The binder covered a strikingly aromatic patch on its target, an archaeal DUF192 domain-containing protein. A short helix there displayed a tryptophan and two phenylalanines, and the surrounding loops added more phenylalanines, bordered by charged side chains.

The target sequence: MKITKNNKLIADKVCDCKSWKSFFGLRFRAGFKPFNAFLIHMLPDSVLDSFFVHFNFTAVWLTAQGKVLKVEKCTPNHFYAQVKSQNLVLELPANNKAGIKIGDTLFFQTAK

The starting design, a 70-residue minibinder: GEADLATRIFELQAERFARRFDPSDPENRRQLKIFERFMEKVLGNGDGDADFDFDAFEKAVLAEEEAASQ

Here is the predicted structure of the unmutated complex.
Amino acid sequence: MKITKNNKLIADKVCDCKSWKSFFGLRFRAGFKPFNAFLIHMLPDSVLDSFFVHFNFTAVWLTAQGKVLKVEKCTPNHFYAQVKSQNLVLELPANNKAGIKIGDTLFFQTAK
Amino acid sequence: GEADLATRIFELQAERFARRFDPSDPENRRQLKIFERFMEKVLGNGDGDADFDFDAFEKAVLAEEEAASQ
């Protein structure tokens, strides 16, 4: 999976975390490898947390259409408040240079 | 302590997550079984350890589920 903003590549090795994978996400991992981003499909009443995540990361809350609702720098062992209309959370390395801000629209492309 | 609290939070969140699988759908029952195997591994063997190989374990669980359906 590939993710872009204004035709600029954000990530090209995205883990599309559906079903049971959406609960685990970054938990119990040493880092992002072999991926460079994780896309978490949120349950309607889910709250993002970083328990059992052992490194800092950036979280980007999105609508189902890819509109950016919130951006947070996340550290281990915290809860991060849900936002109205959340559907997806994109997780990026803490040192990413994507420059994603509220109101941006991200585009997703399956690698087939 | 803090480790005990984190484990309790994780268990509660896992229980809530598992309740979202509709058991009338065979694929949801399969996915829940896989989820439960992961939960058992990470809770039973104490794994907050950064060198746990999630992808290798996923492959092993999926292979076991395929073999059991033969």

The binder's first two helices lay against the target's W20, F23, F24 and F28, with the first also reaching target F51, F52 and F79. A long loop led to a third helix, which met target W20, K21 and R29. All structures and binding effects described here were computed, and none has been tested at the bench. Each round changed the running best, and every substitution refers to a binder position.

Round 1 tried F17A, which was predicted to hinder binding. In the binder's first helix, F17 had rested against the target's S19, W20 and F23. Alanine has only a methyl group to offer in place of that ring, and the variant could not be placed reliably on the target.

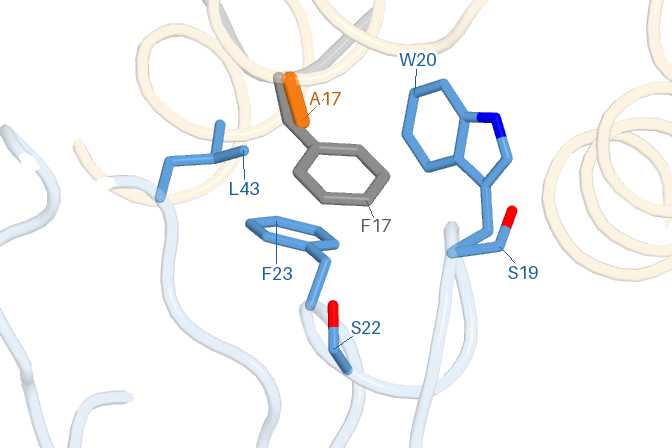
F17A near target S19, W20 and F23, with the old side chain in gray, the new one in orange and target residues in blue. Throughout, dashed lines are the polar contacts of just the one model drawn; the description keeps to bonds found in a majority of the models.

Under F17T, in round 2, the modeled interface became weaker. Again no dependable pose emerged. Threonine is small, polar and a poor helix former, so it probably could not fill the space beside target W20 and F23 either. F17 stayed.

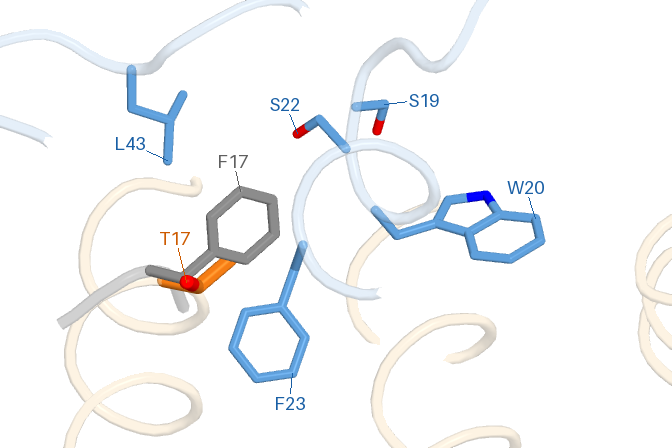
F17T beside the target's S19, W20 and F23.

Round 3 tested G48I, and predicted binding was enhanced. The glycine, in the binder's long loop, had made a backbone hydrogen bond to target H54. Isoleucine instead bonded backbone to backbone with target F28 and laid its side chain against R29. Next door, binder D47 picked up target F28 and H54, though some contacts elsewhere were lost. A branched residue may have steadied a flexible loop while adding nonpolar surface. This became the running best.

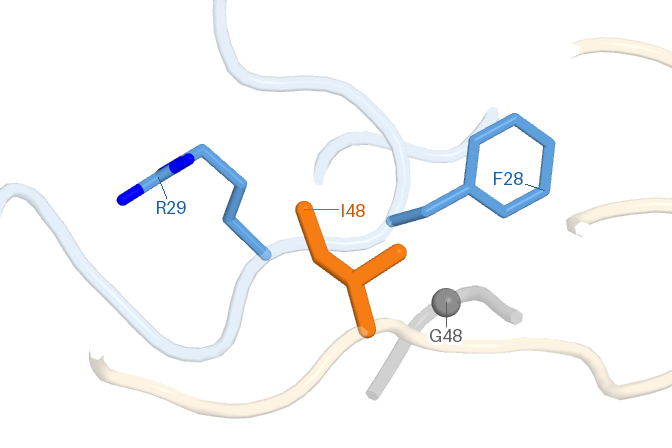
G48I with target F28 and R29, the old binder superimposed on the new pose.

Once F35V was introduced in round 4, the binder was predicted to hold the target more loosely. From the second helix, F35 had spanned the target's W20, F23 and F24. Valine kept W20 and F24 but fell short of F23, suggesting that this position needed the longer reach. F35 was retained.

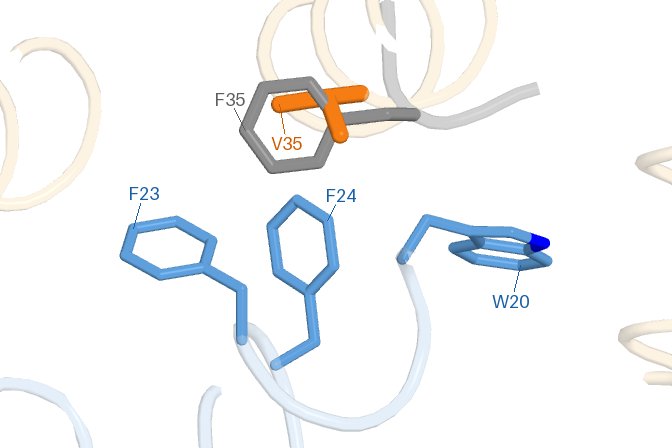
F35V facing target W20, F23 and F24.

When F10Y, F17Y, D51Q and D55T went in together in round 5, predicted binding weakened sharply. No trustworthy pose remained. The two binder phenylalanines had sat among the target's aromatic rings, where added hydroxyls could be costly to bury. Binder D55 had formed a salt bridge with target K21, which threonine cannot do, while D51 had only grazed target P34. The blame could not be assigned to any one substitution.

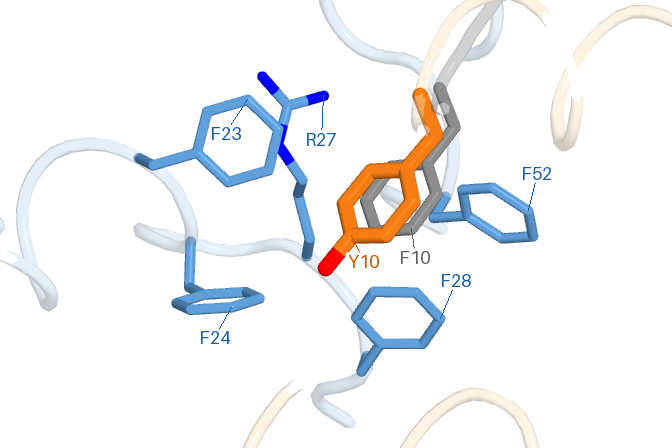
F10Y among target F23, F24, R27, F28 and F52.

Relative to the running best, round 6's Q13M made a far poorer binder in the prediction. Q13, in the first helix, had leaned on target F23, and the methionine variant had no reliable placement. That contact alone did not explain the drop. With target R27 and D49 nearby, the position may prefer a side chain with a polar tip.

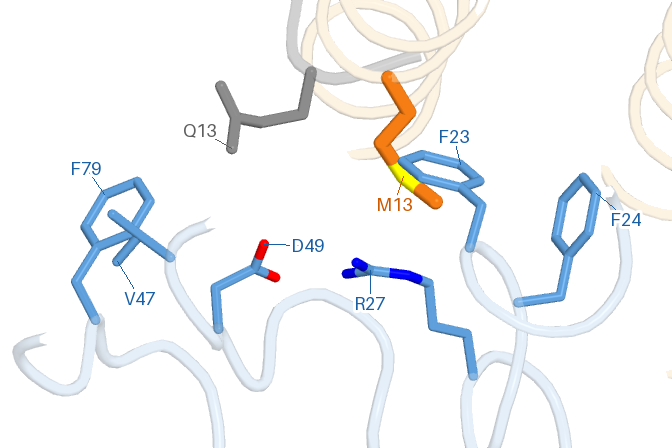
Q13M near target F23, R27, D49 and F79, the variant superimposed on the earlier design's pose.

In round 7, V42L was computed to hinder binding. V42, in the second helix, had touched target F28, and leucine reached F24 as well. But the neighboring loop's contacts shifted: binder I48 traded target R29 for F28, and binder D47 lost its hydrogen bond to target H54. The extra bulk may have cost more nearby than it gained locally, and valine stayed.

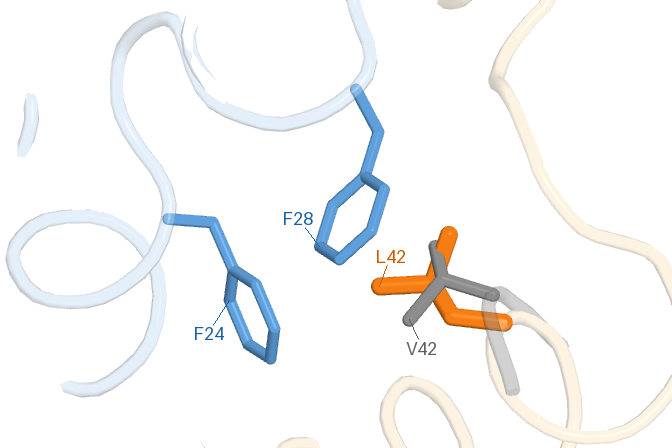
V42L next to target F24 and F28.

Under F10L and R16K, paired in round 8, the predicted interface became stronger. Leucine kept the phenylalanine's partners in the target, F23, R27, F28 and F52, while neither arginine nor lysine at position 16 made a lasting contact. Binder A6 also gained target F52, and binder A50 reached target K33. A smaller side chain at position 10 may have let the helix settle better, but neither substitution was tested alone. Both were carried forward.

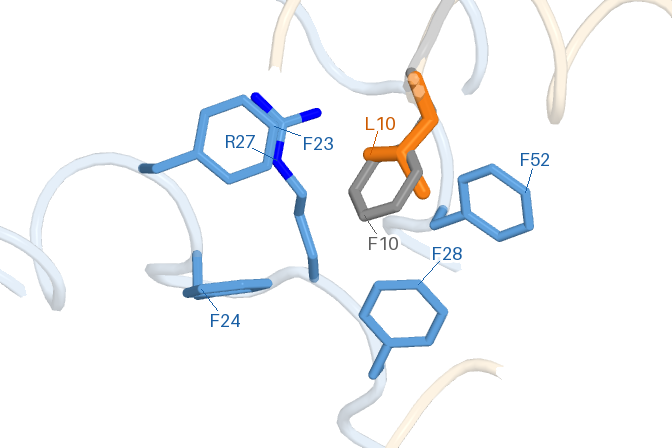
F10L surrounded by target F23, F24, R27, F28 and F52.

Round 9 brought F57Y, and predicted binding was diminished. F57, in the third helix, had only brushed target W20. Tyrosine made fuller contact with it, while binder A50 lost target K33. These small changes did not clearly account for the decline, and the substitution was dropped.

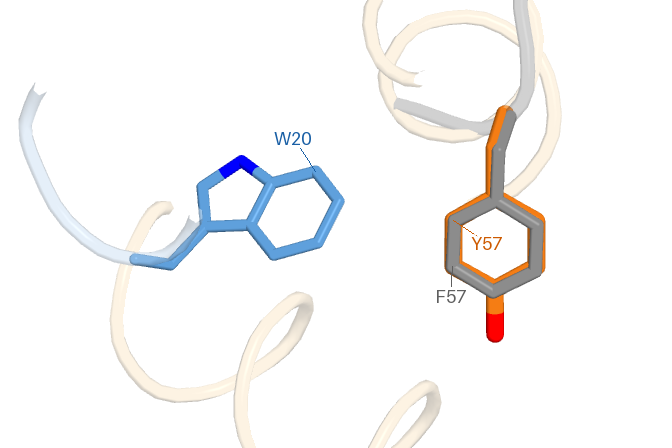
F57Y alongside target W20.

With Q13R in round 10, the binder was expected to bind the target about as before. Arginine kept glutamine's contact with target F23, reached F79, formed a salt bridge with D49 and hydrogen-bonded to the backbone of V47. It also brought a positive charge close to the target's R27, which may have canceled those gains. The result fitted a preference for a polar tip here, but Q13 remained.

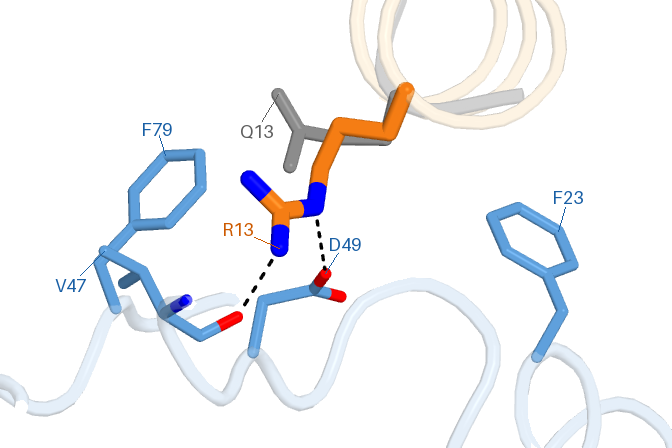
Q13R with target F23, V47, D49 and F79.

When round 11 introduced F17L, modeled binding weakened greatly. Binder F17 had been touching both W20 and F23 of the target, and leucine held only F23. Binder L10 also lost target R27. Taken with the alanine and threonine results, this suggested that being hydrophobic was not enough, and that position 17 needed a broad ring spanning both aromatics.

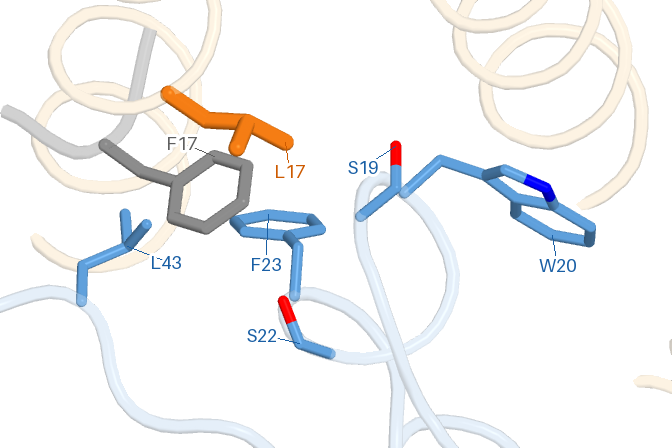
F17L near target S19, W20, F23 and L43.

Relative to the running best, L10F with D47E, in round 12, gave a much poorer predicted binder. The restored phenylalanine met the same target residues as leucine had. In the loop, glutamate lost aspartate's hydrogen bond to target H54 and kept only a glancing touch on F28. The result was consistent with leucine suiting position 10, but the two effects could not be separated.

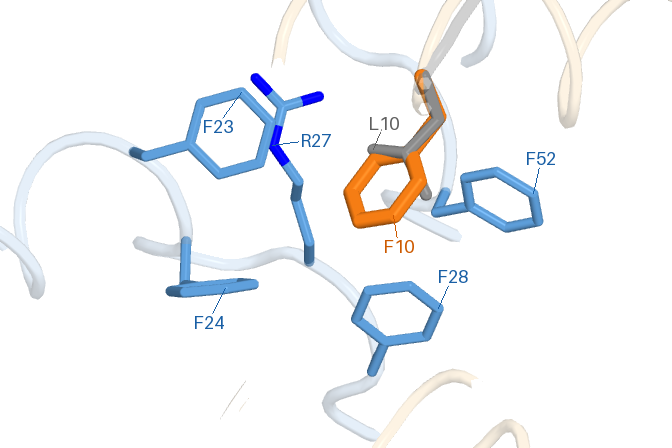
L10F amid target F23, F24, R27, F28 and F52.

In round 13, F38E was predicted to hinder binding severely. From the second helix, F38 had covered target W20 and F24, and with glutamate no credible complex was found. Pressing a negative charge against those rings would strip it of water without supplying a countercharge, a likely reason for the loss.

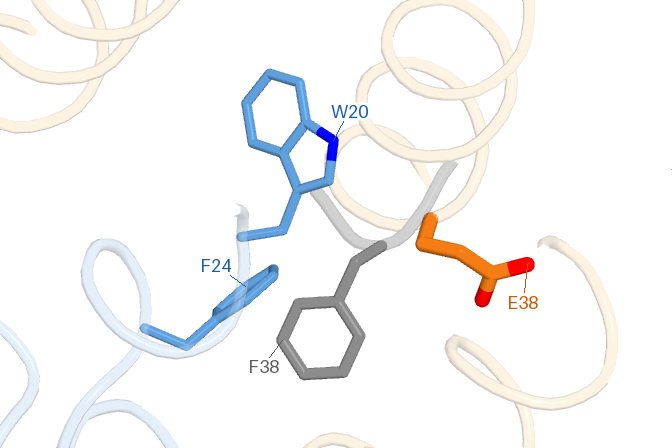
F38E opposite target W20 and F24.

Under round 14's F21L, the computed interface was neither appreciably stronger nor weaker. F21, in the loop after the first helix, had only skimmed target S19 and W20, and leucine made no persistent contact. This ring at the rim apparently contributed little. The running best was unchanged.

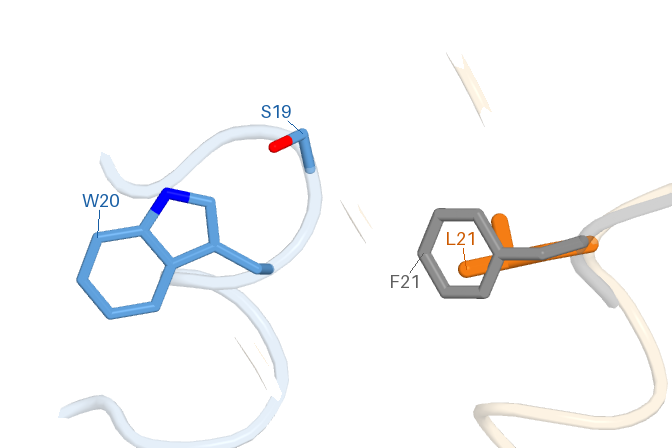
F21L near target S19 and W20.

Round 15 combined L10V, Q13L, F35L and I48F, and predicted binding was greatly diminished. The variant had no convincing pose. Binder L10, Q13 and F35 had all touched target F23, so that ring faced shorter or less polar partners on several sides at once. Binder I48, which had tied the loop to target F28 and R29, became bulkier too. Any of these could have contributed.

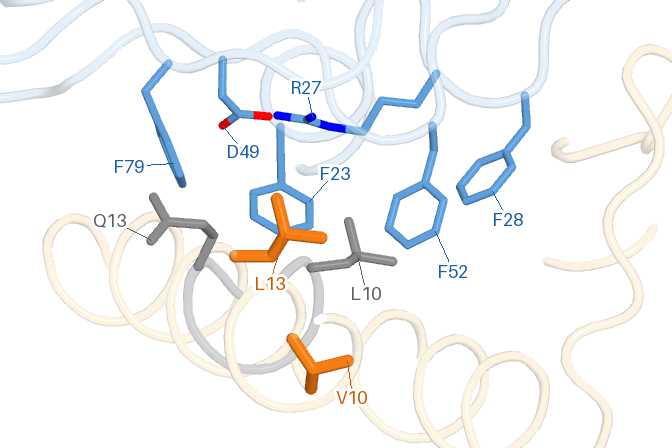
Q13L and L10V with target F23, R27, F28, D49, F52 and F79.

Once F38M was adopted in round 16, the binder was predicted to grip the target more tightly. Methionine kept the phenylalanine's contacts with target W20 and F24, and binder F54 regained target F24, although binder A50 lost target K33. Unlike glutamate, methionine is nonpolar, and its flexible chain may have fitted between the rings while leaving room for F54. This became the running best.

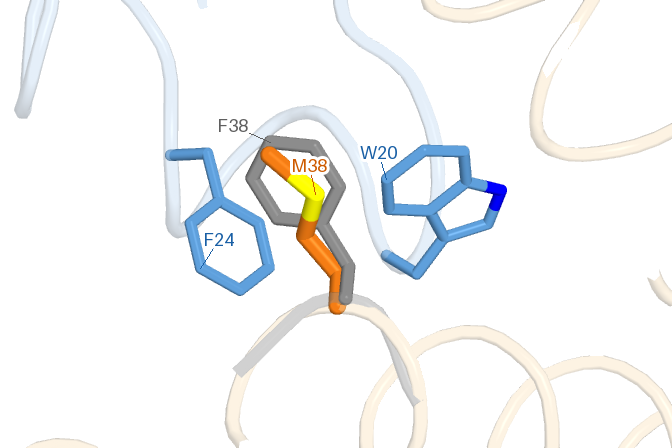
F38M against target W20 and F24.

When A6V, T7I, I9F and E58I were introduced in round 17, predicted binding fell steeply. The complex could no longer be modeled with confidence. Binder A6 had sat against target F52, T7 had just grazed it, and I9 had met target F51 and F79, so enlarging all three may have crowded the first helix. E58I also removed the side chain that hydrogen-bonded to target W20 and paired with K21. No single cause was isolated.

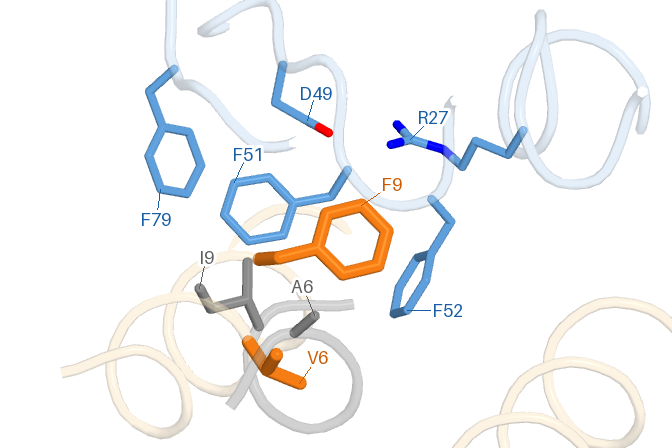
I9F and A6V near target R27, D49, F51, F52 and F79.

Relative to the running best, I9L with I34V made a poorer binder in round 18's prediction. Leucine lost isoleucine's hold on target F51 and F79, and binder L10 slipped off target R27. In the second helix, V34 still touched target W20, as I34 had. The contacts pointed toward position 9, where the location of a branch may matter, though I9L was not tested alone.

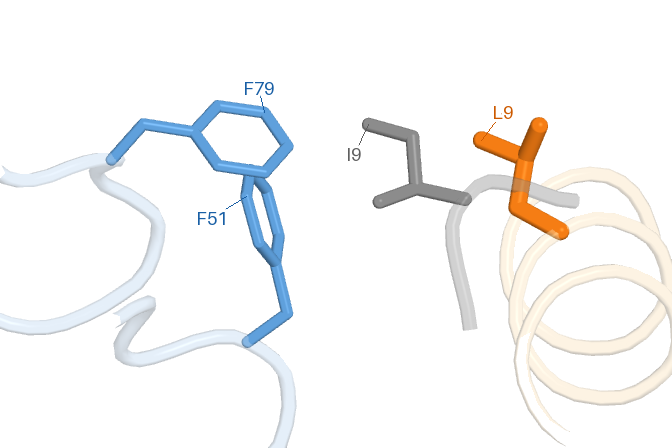
I9L beside target F51 and F79.

In round 19, R20H, Q31E, I34V and D47S together were predicted to help binding. At the end of the first helix, histidine kept arginine's contact with target L43, added P44 and hydrogen-bonded to that proline's backbone. Binder E31 preserved the hydrogen bond to target S19, and V34 stayed on target W20. S47 gave up the bond to target H54 and most of its contact with F28, but binder I48 gained target F28 and binder V42 gained target F24. The histidine was a plausible contributor, though the credit belonged to the group, and all four were kept.

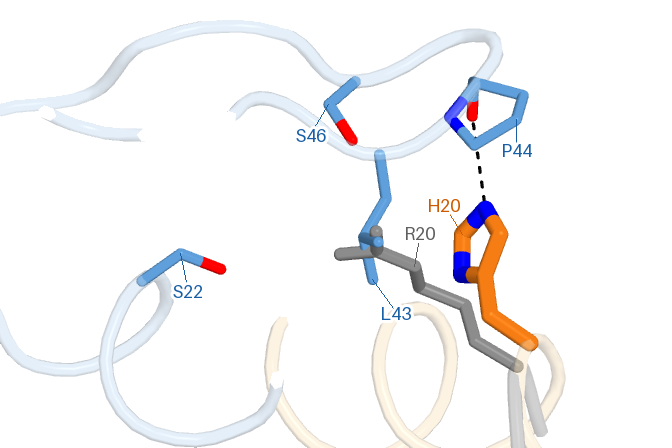
R20H with target S22, L43, P44 and S46.

That variant was the best overall, with a confidently modeled interface and much better predicted binding than the start. It carried F10L, R16K, R20H, Q31E, I34V, F38M, D47S and G48I.

Its sequence: GEADLATRILELQAEKFARHFDPSDPENRRELKVFERMMEKVLGNGSIDADFDFDAFEKAVLAEEEAASQ

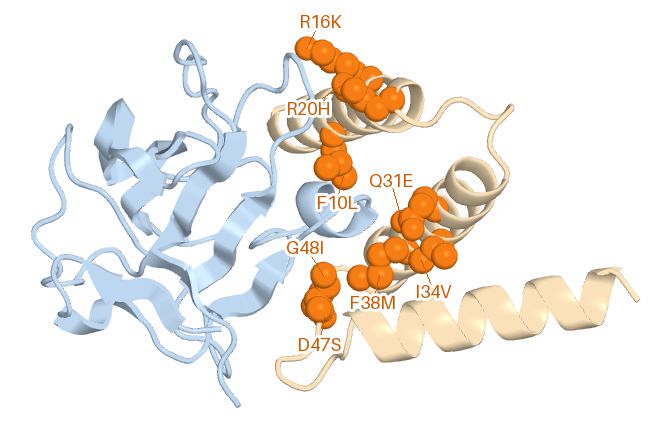
The final complex, with the target in pale blue, the binder in pale orange and side chains that differ from the start as orange spheres.

For this target, the predictions favored a closely fitted nonpolar cover over W20, F23, F24 and F28. On the binder, that meant phenylalanine at 17 and 35, each spanning neighboring target rings, flexible methionine at 38 and compact valine at 42. Isoleucine at 48 tied the loop to target F28 and R29. Leucine at 10, and isoleucine at 9 against target F51 and F79, were also favored, on evidence from combined substitutions.

Around that core, the best models used polar side chains: glutamine at binder position 13, where arginine did about as well, histidine at 20 for the target's P44 backbone, and acidic residues at 55 and 58 for target K21 and W20. The predictions argued against shrinking the rings at 17 and 35, burying a charge at 38, removing the polar tip at 13 or adding bulk at 42. Extra contacts alone did not earn better predicted binding, and the favored side chains appeared to be those that fitted without displacing their neighbors.